# Designing a minibinder for thioredoxin

The target is thioredoxin from Bacteria candidate phyla.

Target sequence: MSVLHIESTEQFKTQVLESDTLSVIDFRAEWCGPCRMLGPIMEELAVDNAGKAVQIVKINVDEQPALAGSFGVSSIPAVFFVKGGKVVDAMVGAMPKNMFQAKIDQHAGAAEQKAAA

Starting binder: MSKIELAEKLIEIIGEKNKKAKKELKKEIEKYKETKSKESLKELIALLYINGTINFGKFGENEEFKKLYEELKQ

Structure prediction before any mutation:
């Protein structure tokens, strides 16, 4: 399990939208002070959720303005939770690690809950 | 309908839900108009796919978008 750094629209389509995994998408920029606080949190989440159907995705809004626009990003940091090609949740602003983990637990488990039902 | 005309219609549909997306998509279609390159068209088609997926689920939530997108992709 790795952190994906999005470098193209095609990469995003194939590795995120068409993926079976929950994607935790961090929209950020180098000029964004609060984004620096989230960097370590996202790396910890990648480690803590290794082996789960979860991936951490980082998108630089200056490098990928069209993708940021696609998600309607108006302020950063902004984190989107995408599964099955749909935005299933979002968090705007720097938040504690446990709030991101709660969203991961909620949405990454949905496929297993569906199969059990 | 030309690929430009199809893409412009798709952009307007997206713009009814997401003005920021419309603004960025207009920049991308201008790149295609200026270059007419295969790569710029591929980029525009990919961005329209992404926006259609995000805003309309599996496109089934907007039949006009689905029809126009499928025609553009051919």
């Amino acid at each position: 399990m790795s952190v994906l750094h999005i470098e193209s629209t095609e990469q995003f389509k194939t590795q995120v939208l068409e993926s079976d995994t929950l994607s935790v998408i961090d929209f950020r920029a180098e000029w964004c002070g609060p984004c620096r606080m989230l960097g370590p949190i996202m790396e910890e989440l990648a480690v803590d959720n290794a082996g789960k159907a979860v991936q951490i995705v980082k998108i630089n809004v200056d490098e990928q303005p069209a993708l940021a626009g696609s998600f309607g990003v108006s302020s950063i940091p902004a984190v989107f939770f995408v599964k099955g090609g749909k935005v299933v949740d979002a968090m705007v602003g720097a938040m504690p690690k446990n709030m991101f983990q709660a969203k991961i637990d909620q949405h990454a488990g949905a496929a297993e809950q569906k199969a059990a039902a | 309908m030309s690929k430009i005309e199809l893409a412009e219609k798709l952009i307007e549909i997206i713009g009814e839900k997401n003005k920021k997306a419309k603004k960025e998509l207009k920049k991308e279609i201008e790149k295609y108009k200026e270059t007419k390159s295969k790569e710029s068209l591929k980029e525009l088609i990919a961005l329209l796919y992404i926006n259609g997926t995000i805003n309309f689920g599996k496109f089934g939530e907007n039949e006009e978008f689905k029809k126009l997108y499928e025609e553009l992709k051919q």

All structures and binding effects described here are computed, and none has been measured.

## Helix 3 and the target's Thr9 to Lys13

Problem: Does the binder substitution Ala46→Ile help or harm binding?

Solution: It is predicted to help. Ala46, in helix 3, only grazes target Thr9 and Glu10, while isoleucine rests against both and reaches Lys13, probably filling space that a methyl group leaves open. Binder Lys42 also gains a salt bridge to target Glu10, and binder Lys58 meets target Lys86. This variant becomes the parent, the best design so far, on which further trials build.

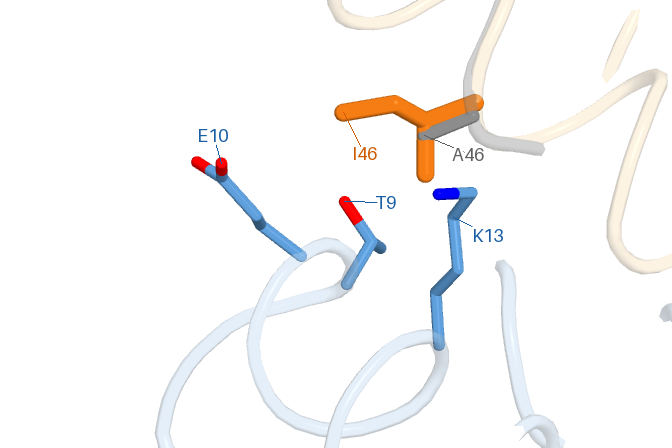
Ala46→Ile beside Thr9, Glu10 and Lys13, with the old side chain gray, the new one orange and target residues blue. Throughout, dashed lines are the polar contacts of just the one model drawn; only those that persist from model to model count as bonds in the text.

## Helix 2 and the target's Pro65 to Ser74

Problem: Is there any reason to worry about Glu24→Lys?

Solution: Yes, binding is predicted to worsen. Both side chains lie against target Pro65 and Ala66, so the local contacts do not explain the loss. The reversed charge may be responsible.

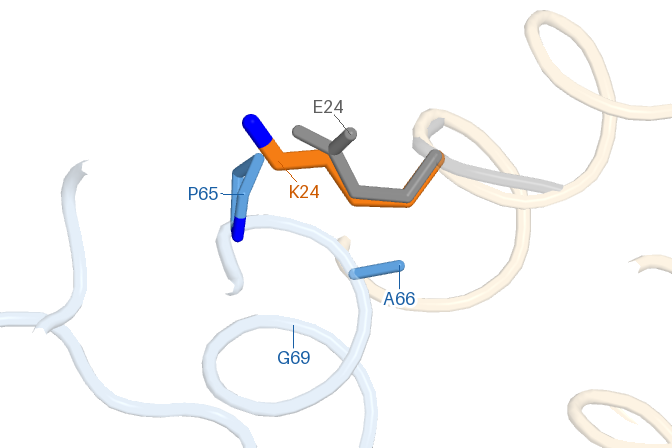
Glu24→Lys beside target Pro65, Ala66 and Gly69.

Problem: Suppose we introduce Lys20→Ile. Is binding predicted to drop?

Solution: No, it is predicted to stay level. Lys20 runs along the target loop of Gly72, Val73 and Ser74. Isoleucine trades Val73 for Gly69, apparently an even exchange, and the parent keeps lysine.

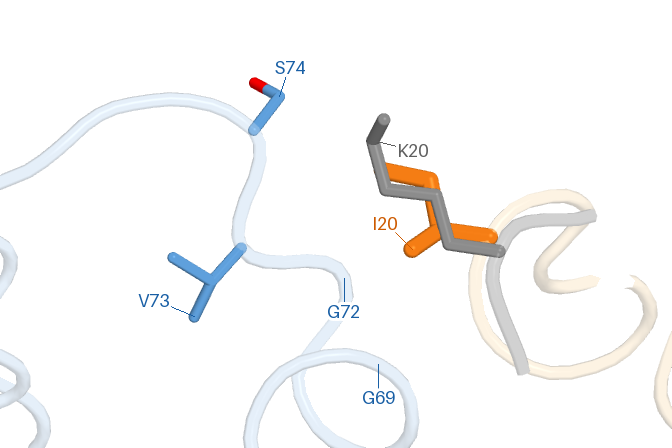
Lys20→Ile beside target Gly69, Gly72, Val73 and Ser74.

## Around the target's Ser70, Phe71 and Lys86

Problem: Does Ile54→Trp enhance affinity over the parent?

Solution: No, predicted affinity is greatly diminished. Ile54, in helix 3, sits against hydrophobic target Phe71 and Val87. Tryptophan keeps both and spreads to others, including Phe12, Leu17 and Val82, but binder Ile50 loses target Leu67. The bulky ring may disturb neighboring packing: touching more of the target need not mean fitting it better.

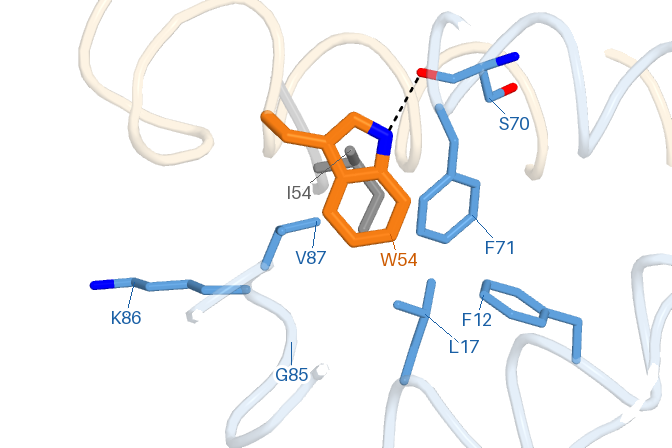
Ile54→Trp among target Phe12, Leu17, Ser70, Phe71, Gly85, Lys86 and Val87.

Problem: Might the Ala21→Glu variant bind more poorly?

Solution: Yes, far poorer binding is expected. Ala21, in helix 2, forms a backbone-to-backbone hydrogen bond with target Gly69. Glutamate presses on Gly69 and Ser70 without that bond, and binder Lys20 loses target Val73. The longer side chain probably holds the backbones apart.

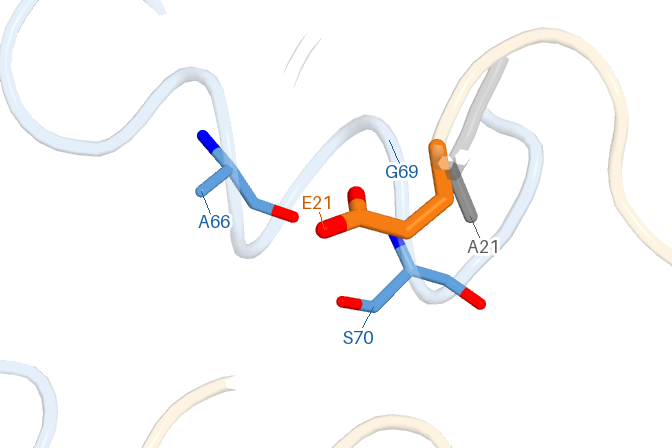
Ala21→Glu beside target Ala66, Gly69 and Ser70.

Problem: Plainly put, does Gly57→Glu help or harm?

Solution: Neither, by prediction. This binder loop glycine hardly reaches target Lys86, whereas glutamate forms a salt bridge with it. Binder Lys58 loses its own contact with Lys86, however, and a charge pair competing with water may add little.

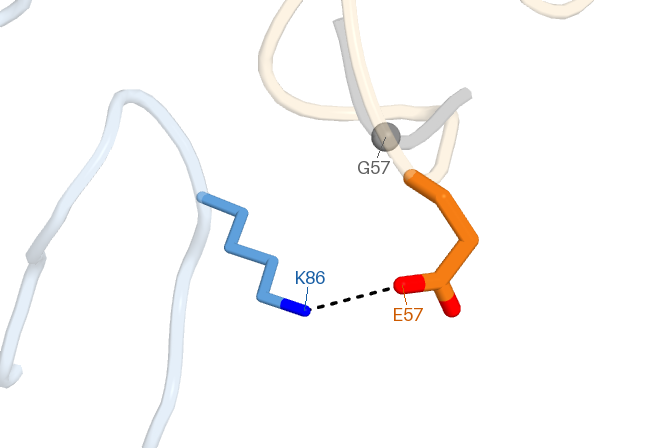
Gly57→Glu beside target Lys86.

Problem: Should Ile54→Met concern us?

Solution: No, it seems to leave modelled binding alone. Methionine keeps target Phe71, gives up Val87 and picks up Leu17 and Ser70. Elsewhere, binder Tyr49 and Glu61 gain polar contacts with target Glu18 and Lys86, respectively. A flexible hydrophobic chain may adapt where tryptophan cannot, but the parent retains isoleucine.

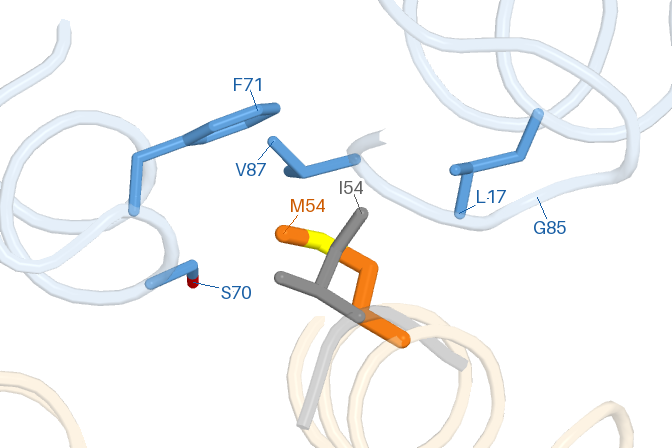
Ile54→Met among target Leu17, Ser70, Phe71, Gly85 and Val87.

## The target helices bearing Lys13 and Gly69

Problem: Assume Tyr49→Phe is made. Does binding fall?

Solution: No, it is predicted to hold steady. Either ring, projecting from helix 3, lies against target Lys13, suggesting that the hydroxyl is dispensable. Binder Lys58 again loses target Lys86 without evident cost, so that contact is a poor guide to outcomes.

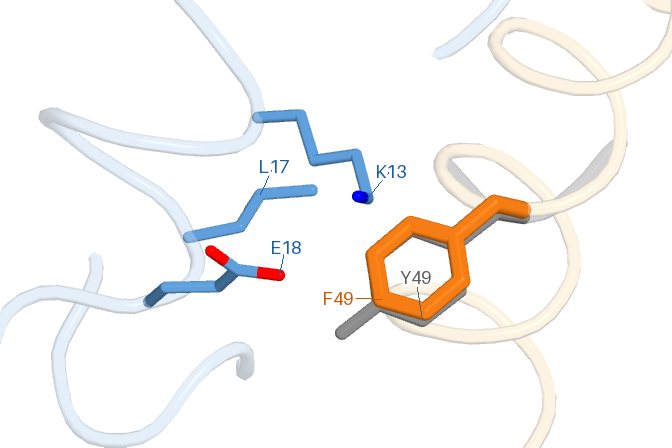
Tyr49→Phe beside target Lys13, Leu17 and Glu18.

Problem: Does the Ala21→Val variant show higher affinity than the parent?

Solution: No, its computed affinity is lower. Valine touches target Gly69 and Ser70 but forfeits the backbone hydrogen bond, while binder Lys20 loses target Val73 and Ser74. Since valine is uncharged, size looks like the difficulty here.

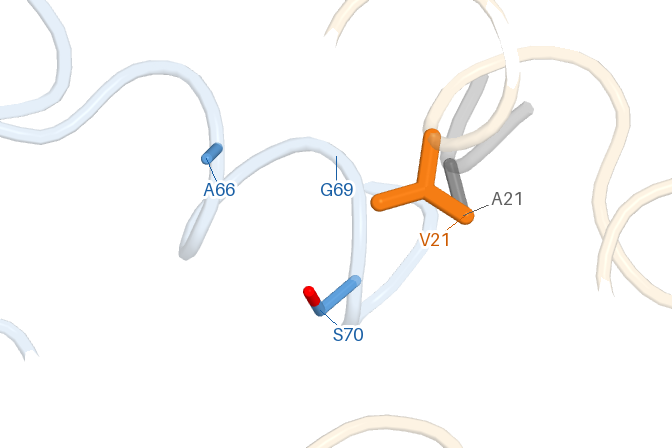
Ala21→Val beside target Ala66, Gly69 and Ser70.

Problem: Would you expect weaker binding from Lys42→Ile?

Solution: No, similar binding is expected. The salt bridge from helix 3 to target Glu10 disappears, and isoleucine finds no lasting contact. That bridge is therefore unlikely to explain the predicted benefit of Ala46→Ile.

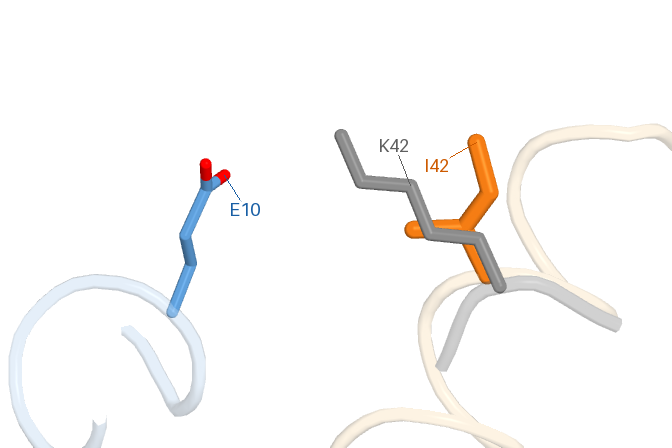
Lys42→Ile beside target Glu10.

## Facing the target's Pro65 to Ser70

Problem: Is Ala21→Leu helpful or harmful?

Solution: It is predicted to be very harmful. Leucine meets target Gly69 and Ser70 at the expense of the backbone bond. Binder Asn18 also loses its hydrogen bond to the target's Ser70 backbone, and binder Lys20 loses target Gly72 and Val73. One crowded position appears to unseat its neighbors.

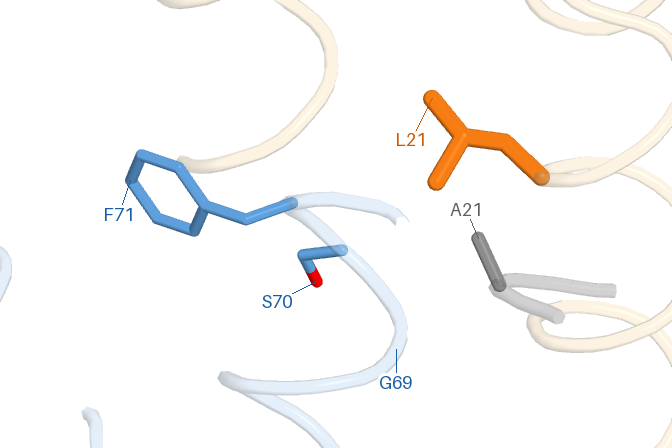
Ala21→Leu beside target Gly69, Ser70 and Phe71.

Problem: Need we worry about Glu24→Asn?

Solution: Yes, modelled binding worsens. Glutamate rests on target Pro65 and Ala66, whereas the shorter asparagine only brushes Pro65 and Gly69. Binder Lys20 also loses target Val73 and Ser74. Both reach and charge could matter.

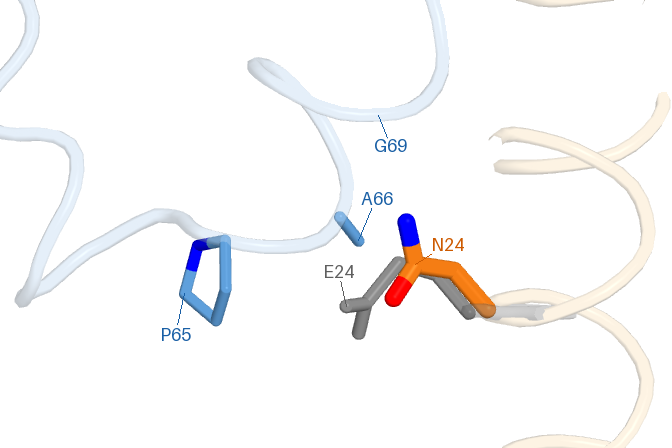
Glu24→Asn beside target Pro65, Ala66 and Gly69.

Problem: If Glu24→Ser is introduced, does binding drop?

Solution: Yes, a drop is predicted. Serine scarcely reaches target Pro65 and Ala66, which glutamate covers. Because lysine keeps those contacts and still fares worse, length alone seems insufficient, and the negative charge may contribute.

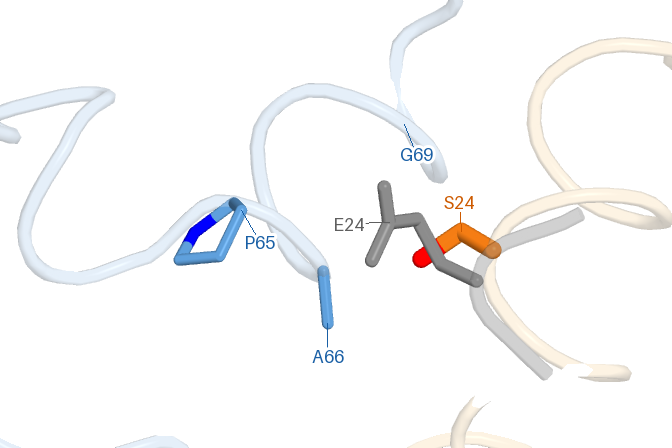
Glu24→Ser beside target Pro65, Ala66 and Gly69.

Problem: Does Ala21→Met improve on the parent's affinity?

Solution: No, predicted affinity declines. Methionine lies against target Ala66, Gly69 and Ser70, but the backbone bond is gone and binder Lys20 loses its hold on the target loop. Flexibility apparently cannot make up for bulk here.

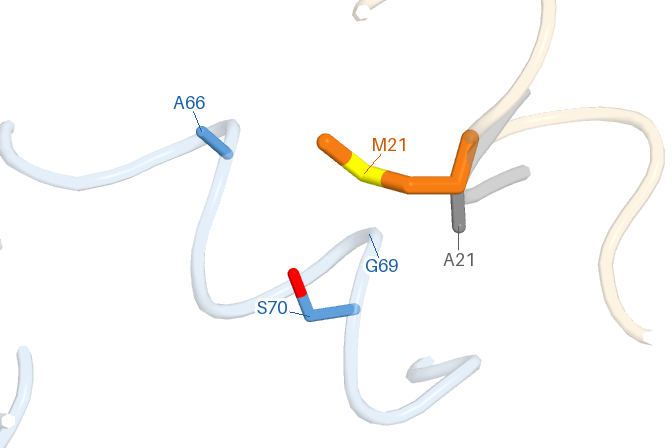
Ala21→Met beside target Ala66, Gly69 and Ser70.

## Helix 3 over the target's Lys13

Problem: Might Tyr49→Met make a poorer binder?

Solution: Yes, poorer binding is expected. Methionine keeps target Lys13 and adds Leu17, so the contacts offer no clear reason. As phenylalanine is tolerated, a flat ring may better suit the hydrocarbon stretch of that lysine.

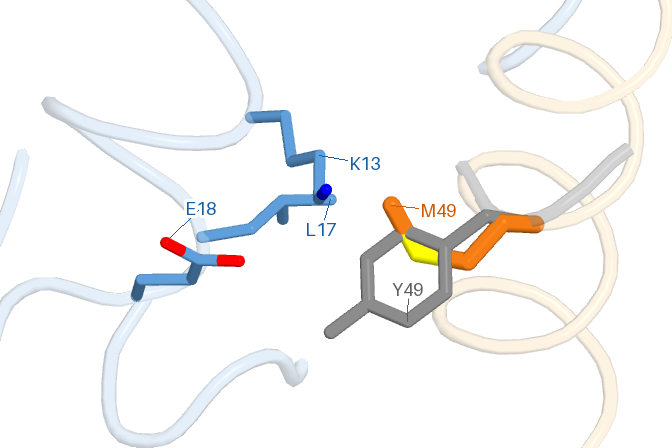
Tyr49→Met beside target Lys13, Leu17 and Glu18.

## The target's Gly69 and the adjoining loop

Problem: Does Ala21→Gly help or harm binding?

Solution: It is predicted to help. Glycine preserves the backbone bond to target Gly69, which binder Lys20 now touches too. Binder Asn55 gains a hydrogen bond to the backbone of target Ser70, while binder Asn51 loses its bond to that serine. Removing the methyl plausibly allows a closer fit, consistent with every larger residue tried faring worse. The new parent carries both Ile46 and Gly21.

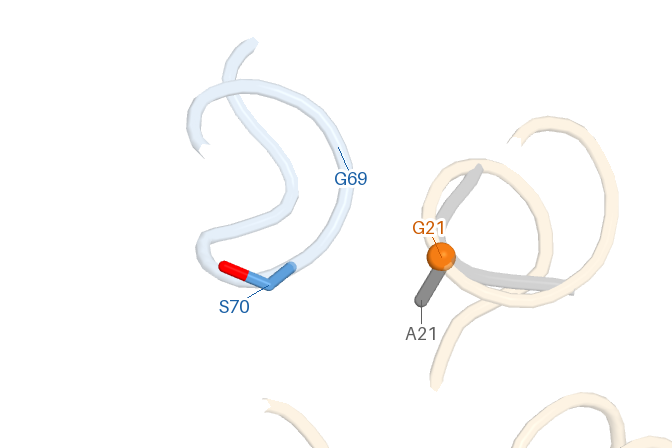
Ala21→Gly beside target Gly69 and Ser70.

Problem: On this parent, should Lys20→Ile concern us?

Solution: Yes, binding is predicted to worsen. Lysine now spans target Gly69, Gly72, Val73 and Ser74, while isoleucine keeps only Gly72 and Ser74. Binder Asn51 regains its bond to target Ser70, but binder Lys58 loses target Gly85. What is an even trade beside Ala21 seems a net loss beside Gly21, so lysine stays.

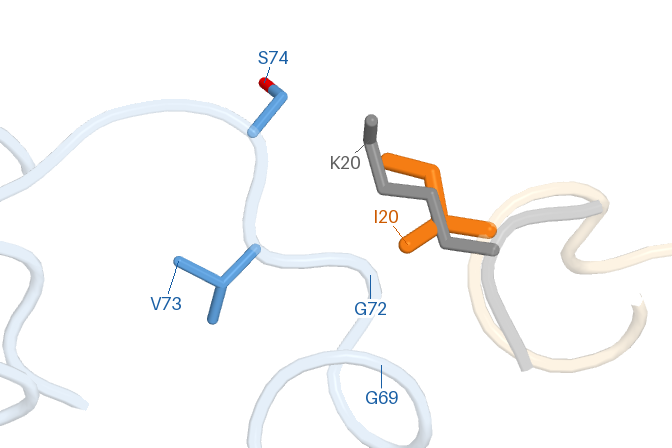
Lys20→Ile beside target Gly69, Gly72, Val73 and Ser74.

## The whole interface

The best design overall is Ala21→Gly + Ala46→Ile. It is predicted to bind better than the starting binder, through a confidently modelled interface.

Final binder: MSKIELAEKLIEIIGEKNKKGKKELKKEIEKYKETKSKESLKELIILLYINGTINFGKFGENEEFKKLYEELKQ

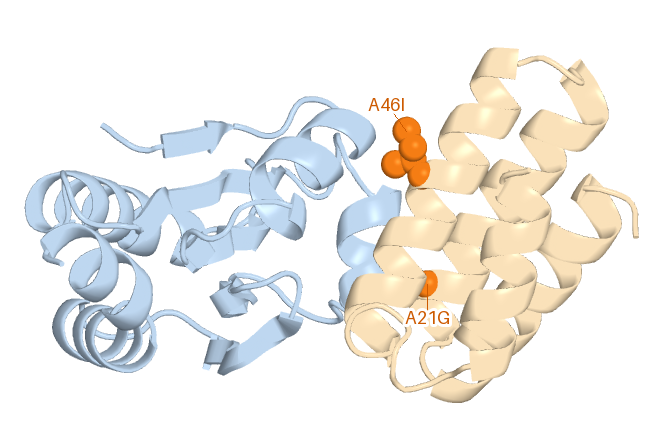
The final complex, with the target pale blue, the binder pale orange and the changes Ala21→Gly + Ala46→Ile as orange spheres.

Around binder helix 2, the predictions favor close backbone contact, with Asn18 bonding to target Gly69 and Ser70, and Gly21 to Gly69. They also favor lysine at 20, stretched along the target loop, and glutamate at 24, against target Pro65 and Ala66.

Along helix 3, they favor well-fitted hydrophobic side chains: isoleucine at 46 against target Thr9 and Glu10, an aromatic ring at 49 over target Lys13, and isoleucine or methionine at 54 against target Phe71. Binder Leu47 and Ile50 complete this face, though no trial varies them. Salt bridges from binder positions 42 and 57 make little predicted difference.

The predictions disfavor residues larger than alanine at 21, short polar or positive side chains at 24, losing the ring at 49, tryptophan at 54, and isoleucine at 20 once Gly21 is in place.